Designing a nanobody against a BT4734-like domain

The target is a Bacteroides protein containing a BT4734-like N-terminal domain. The site includes a helical face presenting acidic, aromatic and aliphatic side chains, a short strand, and neighbouring loops. Every structure and binding outcome here is computed, not measured.

Target sequence: MKRFSFFLAPVSNVVPHKTVGIEQIYNVIRGDYYRAATEELRRLIQEERVTQRDVQRFKSRNFDYATFSGEFSRRREDALLAHSGLLCLDFDHISQWQGGGHLQGVYGLRYALAHDASVDTALLFRSPGGDGLKWVVPIDLGQGTHADWFEVLSYYVSRNYGVETDPSGRDIARACYLPWDPDVLMY

Starting nanobody: EVQLVESGGGLVQPGGSLRLSCAASGVTFRTFLAGWFRQAPGKGREFVATHSSLGASGRTNYADSVKGRFTISRDNAGNSVYLQMNSLRAEDTAVYYCLFLIHISGPNSYVYDYWGQGTQVTVSS

Modelled complex:
Amino acid sequence: MKRFSFFLAPVSNVVPHKTVGIEQIYNVIRGDYYRAATEELRRLIQEERVTQRDVQRFKSRNFDYATFSGEFSRRREDALLAHSGLLCLDFDHISQWQGGGHLQGVYGLRYALAHDASVDTALLFRSPGGDGLKWVVPIDLGQGTHADWFEVLSYYVSRNYGVETDPSGRDIARACYLPWDPDVLMY
Amino acid sequence: EVQLVESGGGLVQPGGSLRLSCAASGVTFRTFLAGWFRQAPGKGREFVATHSSLGASGRTNYADSVKGRFTISRDNAGNSVYLQMNSLRAEDTAVYYCLFLIHISGPNSYVYDYWGQGTQVTVSS
Repeated sequence: MKRFSFFLAPVSNVVPHKTVGIEQIYNVIRGDYYRAATEELRRLIQEERVTQRDVQRFKSRNFDYATFSGEFSRRREDALLAHSGLLCLDFDHISQWQGGGHLQGVYGLRYALAHDASVDTALLFRSPGGDGLKWVVPIDLGQGTHADWFEVLSYYVSRNYGVETDPSGRDIARACYLPWDPDVLMY
Repeated sequence: EVQLVESGGGLVQPGGSLRLSCAASGVTFRTFLAGWFRQAPGKGREFVATHSSLGASGRTNYADSVKGRFTISRDNAGNSVYLQMNSLRAEDTAVYYCLFLIHISGPNSYVYDYWGQGTQVTVSS
């Protein structure tokens, strides 16, 4: 059973609310709980006067988050209590992605990642802004550290799909915002 | 520095078998994926088989053209990869390349693909 910390918004709240598993996160992402905040963020992104800083501020204040990497006493690197055996890779700006042949953008990359020949998917969902993906994958800590796995998997997806991961995913204590995504995939 | 040693190629009649080997050695490294690719004259390099530990469990994958005839395996240490080729056909004639995805740990860690020099396999009566 893979368990990790869940936190209530805002992101400055670094004390965990509860310990959860993939199925619980799948259900809240798929359901309507985050729908209003997600739709408001996506509407704000379409407004020309809204800056990237405004978008980040909205996300930090309005979205609950998880540390998929494990259970923490507080959200910081030195406070990990138990690693979950999961790693989350973040992909941004997917509208610029040209892989997948006739499959394009977020749907094309999601299909490719979900059907990858080598890497198992635990959870796969769109970012709060809609032009990104979060790919939660199981890792074997007997073969390497969390950072080792981040480096290997980032190289792998760059080579195979031509996409770059957000380097913040190397941080074991990275906060991963939880949006509304009715198309979230769980395996 | 990592070194690769390849062996097992040659000339064989249709329906015959060959076993290719590729061994990685050197300083401390980890291999997360090993595989075989091939290149026939005048053609691009094509995928044959992989053995991957990039997830929590090992997986093998094969090109459709070789499924049921070829088997990829690795030794317990994972530093050698093998390709057992059975029921060989003329269209299997190619130079076969092993591939390792190598991770070098340390202060200046890095990841790269390391390709073998190639092993000729010729299937001809």

Numbering is sequential along each chain, not by an antibody scheme. Replacements are always in the binder, and each mutant is compared with the running best, initially the starting nanobody.

Problem. Binder S52 rests against target S118 and S57 grazes D120, both from CDR2, while L101 in CDR3 lies against Y155. Is S52T+S57V+L101F predicted to bind more strongly or more weakly?

Solution. Much more weakly, with no reliable bound structure. All three side chains grow, so crowding is plausible, but none can be singled out.

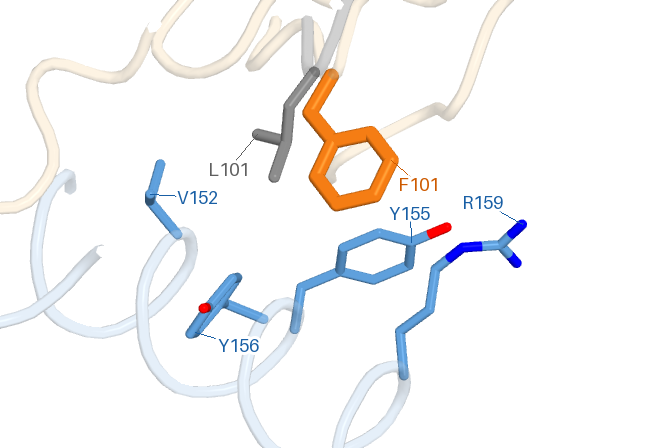
L101F near target Y155 and Y156, with the old side chain gray, the new one orange and target residues blue. Throughout, dashed lines are the polar contacts of just the one model drawn; the text follows the consensus of the predictions, so the two can differ.

Problem. Binder Y112 in CDR3 only brushes target Y155. True or false: Y112S costs some predicted binding.

Solution. False; predicted binding improves, and this mutant becomes the running best. Serine also just brushes Y155, while binder H103 gains packing against target E151. Removing a little-used ring may let CDR3 settle better.

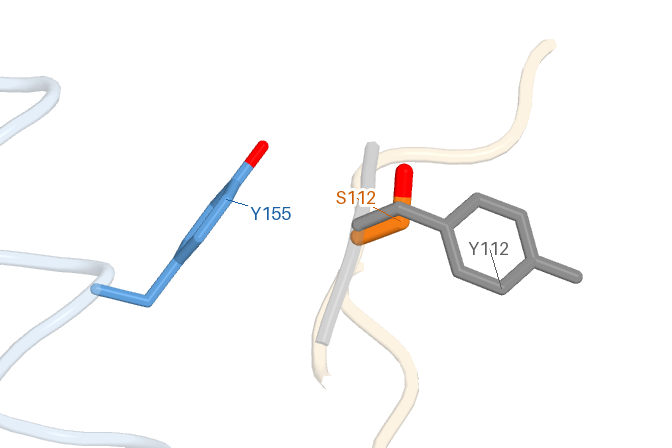
Y112S beside target Y155.

Problem. Binder F32 in CDR1 contacts target Q143, W149 and V152. In CDR3, S105 has no steady partner and S112 skims Y155. Is F32K+S105R+S112K a favourable change?

Solution. Yes, it is predicted to be favourable and becomes the running best. K32 still lies against W149 and V152 and hydrogen-bonds to the Q143 backbone, R105 forms a salt bridge with target D148, and K112 remains peripheral. Binder G55, A56 and S57 gain hydrogen bonds to the backbones of target D140, P138 and S118, respectively, although S53, L54 and R59 lose some contacts. Lysine's greasy stem and polar tip seem suited to this spot, and arginine complements the acidic helix, but the credit cannot be divided.

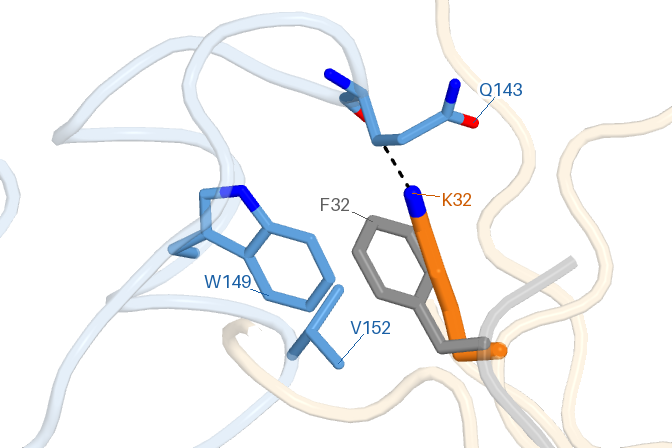
F32K with target Q143, W149 and V152.

Problem. Binder K32 bonds to the target Q143 backbone and contacts W149 and V152, S57 bonds to the S118 backbone, and K112 grazes Y155. Does K32I+S57G+K112S hurt binding?

Solution. Yes, predicted binding falls sharply. I32 keeps only V152, G57 has no steady contact, and binder R105 loses its packing against target D148, despite gains by binder R30 and R59. Serine served well at 112 earlier, so the lost hydrogen bonds at 32 and 57 are likelier causes.

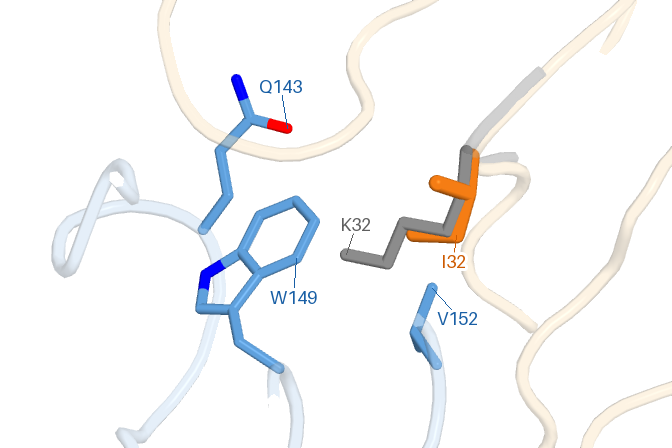
K32I with target Q143, W149 and V152.

Problem. Binder L101 sits against target Y155. Does L101W impair binding?

Solution. Yes, severely in the prediction, which finds no dependable pose. Tryptophan probably overfills the space beside the helix, consistent with the earlier mutant containing L101F.

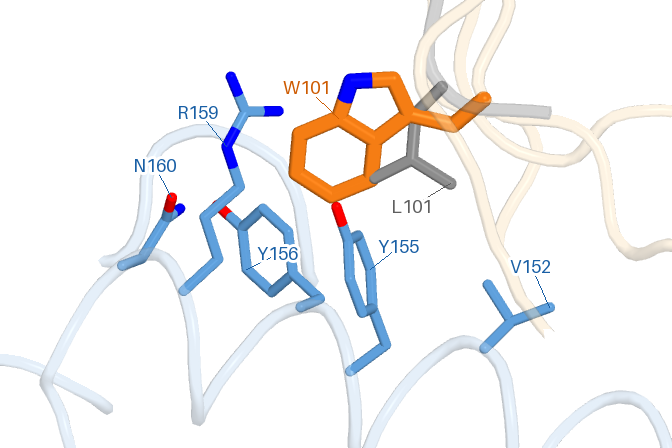
L101W near target V152, Y155, Y156 and R159.

Problem. Binder S52 touches target S118 and hydrogen-bonds to its backbone. Which better describes S52G: a stronger binder or a weaker one?

Solution. A far weaker one by prediction, with no trustworthy complex. Glycine lacks the hydroxyl and may also loosen CDR2.

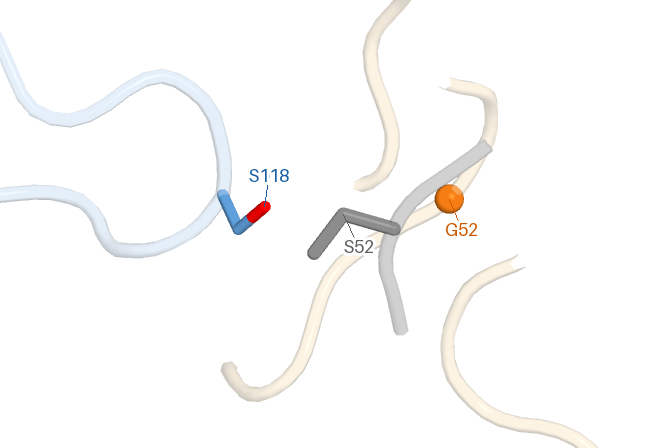
S52G beside target S118.

Problem. Binder Y110 in CDR3 makes only glancing contact with target E151. True or false: Y110H sacrifices binding.

Solution. False; predicted binding stays about the same, and the running best is unchanged. H110 hydrogen-bonds to E151 through its backbone, which suggests that the choice of ring matters little.

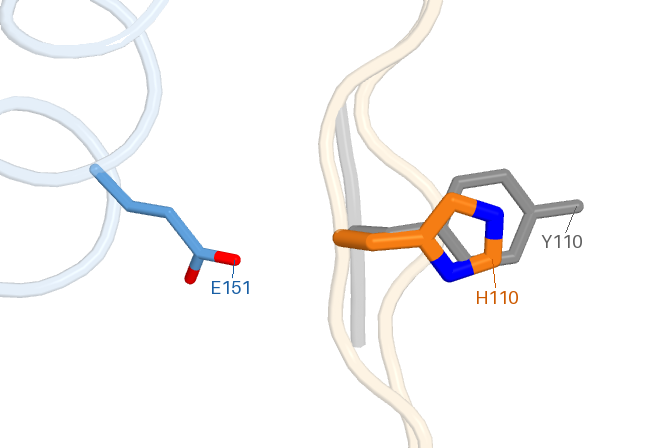
Y110H beside target E151.

Problem. Binder L33 in CDR1 lightly touches target S118, Y156 and R159. A56 pairs backbones with P138 and nestles against it and I139. R59 in CDR2 bonds to the D116 and V119 backbones and forms a salt bridge with D120. Would L33I+A56V+R59Y be favourable?

Solution. No, it is predicted to be very unfavourable, with no convincing pose. Tyrosine cannot supply arginine's charge, and valine may crowd the backbone pairing, though neither effect is isolated.

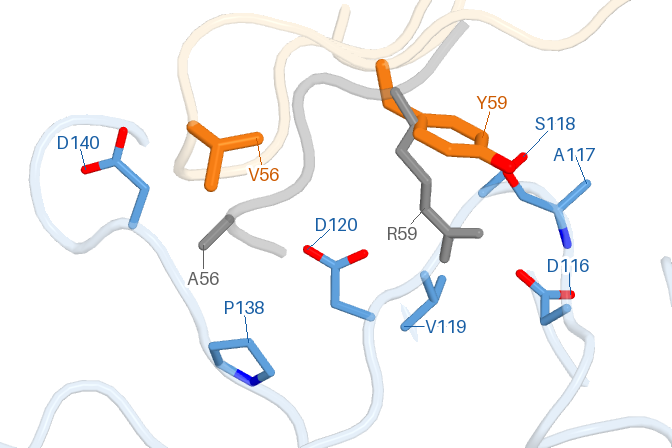
R59Y and A56V overlaid on the running best's pose, near target D116, D120 and P138.

Problem. Binder R59 links the target D116 and V119 backbones with the D120 side chain. Does R59H hurt binding?

Solution. Yes, predicted binding is plainly weaker. Histidine touches S118 and hydrogen-bonds to D120, but the salt bridge and backbone bonds disappear, as do the bonds from binder G55 and S57. The short, mostly neutral ring probably cannot span the loop as arginine does.

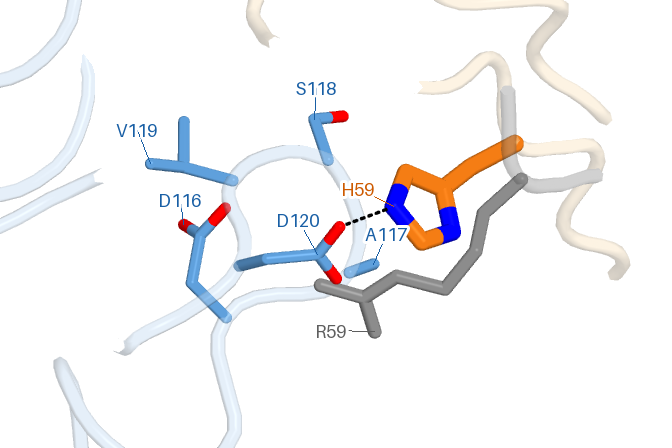
R59H with target residues D116 through D120.

Problem. Binder L54 in CDR2 contacts target V119 and Y156. In CDR3, V111 lies against E151, V152 and Y155, while D113 hydrogen-bonds to Y155 and forms a salt bridge with R159. Does L54I+V111W+D113Q impair binding?

Solution. Yes, predicted binding is greatly impaired, and no reliable pose emerges. Altered branching, added bulk or the lost charge could each contribute.

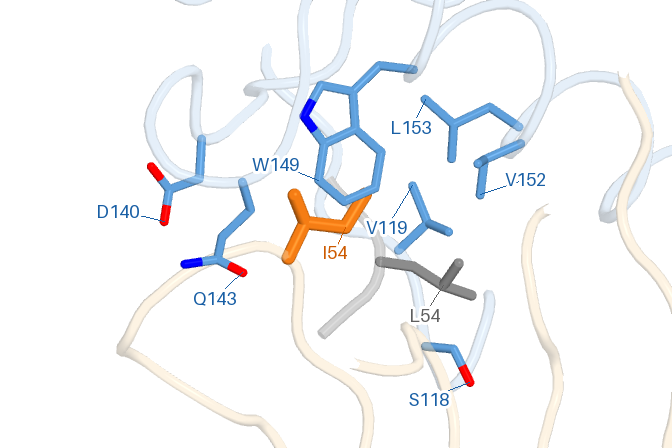
L54I overlaid on the running best's pose, near target V119, W149 and L153.

Problem. Binder S52 bonds to the target S118 backbone, S53 grazes W149, and K112 brushes Y155. Is S52R+S53L+K112L expected to be stronger or weaker?

Solution. Far weaker, without a credible complex. Arginine may not fit at 52, where every replacement tried accompanies a large loss, but the other changes could also matter.

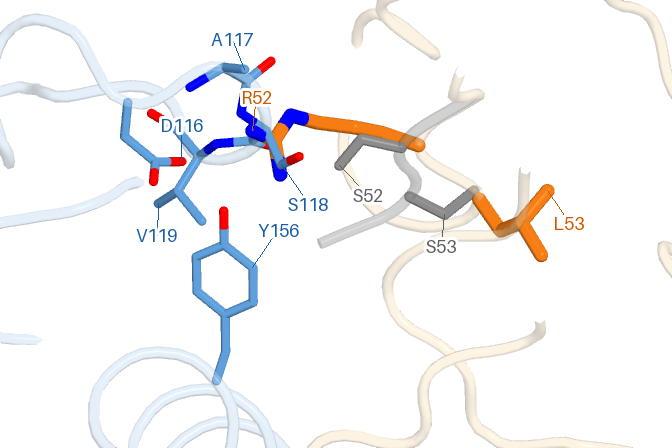
S52R and S53L overlaid on the running best's pose, near target S118, V119 and Y156.

Problem. Binder H103 in CDR3 rests on target D148 and V152 and hydrogen-bonds to E151. True or false: H103R gives up some binding.

Solution. True; the predicted loss is large, and the pose becomes uncertain. Although the neighbours are acidic, the compact ring's fit apparently matters more than added positive charge.

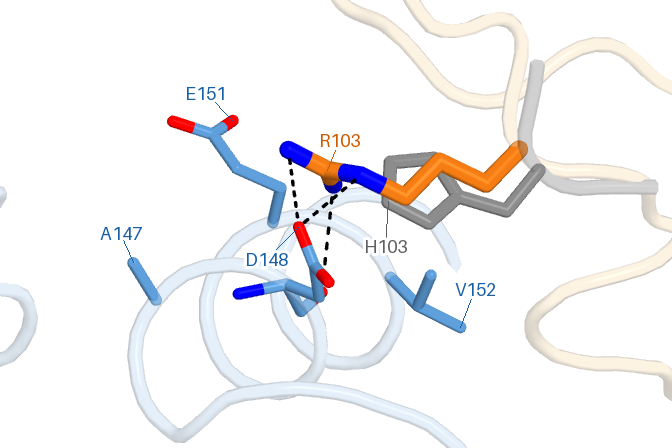
H103R with target D148, E151 and V152.

Problem. Binder L33 skims target S118, Y156 and R159, R59 grips D116, V119 and D120, and D113 holds Y155 and R159. Is L33F+R59K+D113N favourable?

Solution. No, the prediction is strongly unfavourable and yields no dependable pose. Lysine keeps the charge but has less hydrogen-bonding reach, asparagine cannot form a salt bridge, and phenylalanine adds bulk. Their separate effects are unknown.

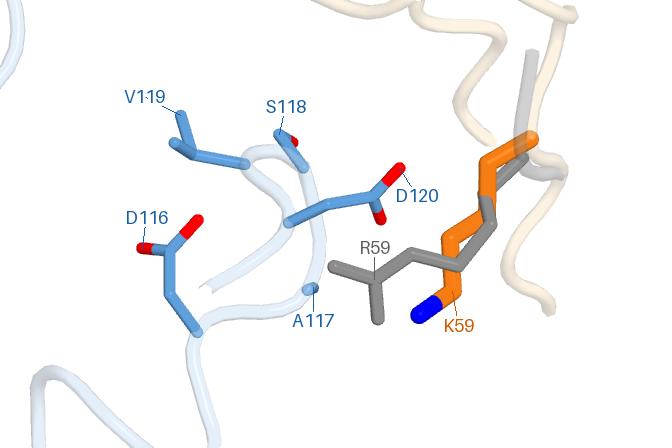
R59K overlaid on the running best's pose, with target residues D116 through D120.

Problem. Binder S53 lightly touches target W149, while R105 and D113 form salt bridges with D148 and R159, respectively. Does S53D+R105G+D113G hurt binding?

Solution. Yes, heavily in the model, which cannot place the binder with confidence. The glycines remove charge pairs at both ends of the helical face, a likely cause, though S53D may contribute.

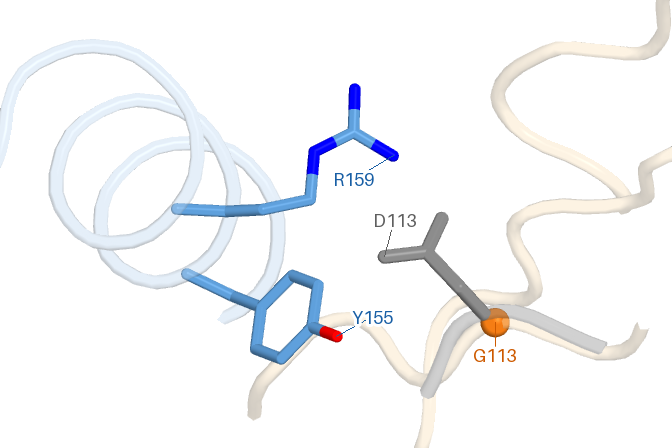
D113G overlaid on the running best's pose, with target Y155 and R159.

Problem. Binder D113 bonds to target Y155 through both backbone and side chain, and pairs with R159. Does D113P impair binding?

Solution. Yes, predicted binding drops steeply, leaving no reliable pose. Proline lacks the carboxylate and the backbone NH, and may distort CDR3. Every mutant lacking this aspartate fares badly, suggesting that its charge matters.

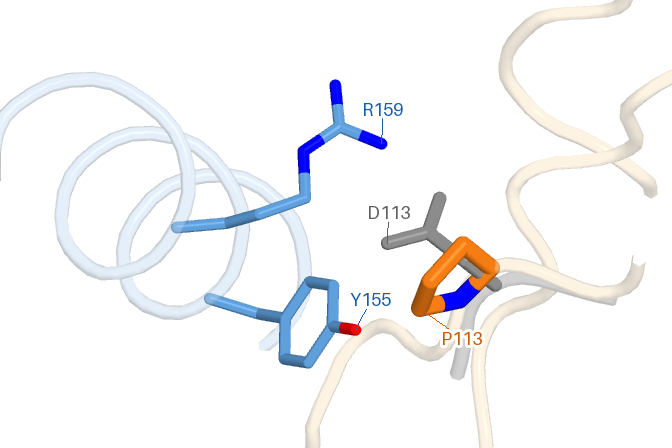
D113P overlaid on the running best's pose, with target Y155 and R159.

Problem. Binder G55 in CDR2 makes a backbone-to-backbone hydrogen bond with target D140. Is G55S a stronger binder or a weaker one?

Solution. A weaker one, by prediction. S55 and binder S57 now bond to target D120, and binder L33 and L54 gain packing, but the backbone bonds to D140, P138 and S118 are lost. Glycine probably permits the loop shape that this pairing needs.

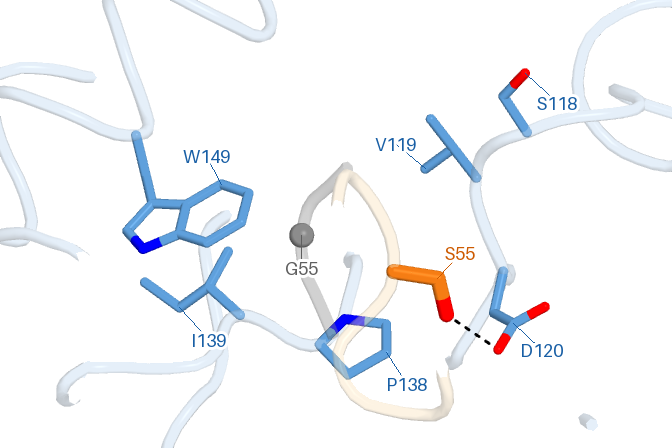
G55S near target D120, P138 and I139.

The overall best comes from Y112S followed by F32K+S105R+S112K, so it differs from the start by F32K+S105R+Y112K. Its interface is confidently modelled, and its predicted binding is far better than the start's.

Final nanobody: EVQLVESGGGLVQPGGSLRLSCAASGVTFRTKLAGWFRQAPGKGREFVATHSSLGASGRTNYADSVKGRFTISRDNAGNSVYLQMNSLRAEDTAVYYCLFLIHIRGPNSYVKDYWGQGTQVTVSS

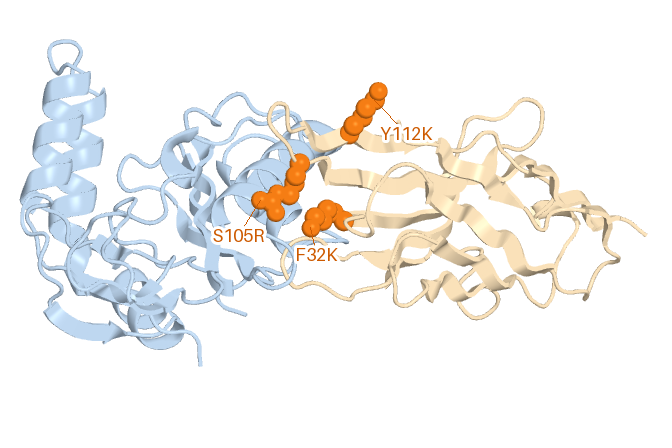
The final complex, with the target pale blue, the binder pale orange and the changed side chains as orange spheres.

Along the target's helix, the predictions favor matched charges around compact packing: binder R105 opposite target D148, D113 opposite R159 and Y155, H103 and S109 bonding to E151, and modest aliphatic side chains at 101 and 111 against Y155. Binder K32 suits W149 and V152 while reaching the Q143 backbone, although it and R105 are supported only as part of a combined change.

At the target's loops and strand, the predictions favor a CDR2 that bonds to exposed backbone, with serines at 52 and 57, glycine at 55, alanine at 56, and arginine at 59 also pairing with target D120. Binder L54 supplies hydrophobic contact with target V119 and Y156. Peripheral positions 110 and 112 appear more tolerant. The predictions argue against a large aromatic at 101, arginine at 103, a side chain at 55, and giving up S52, R59 or D113.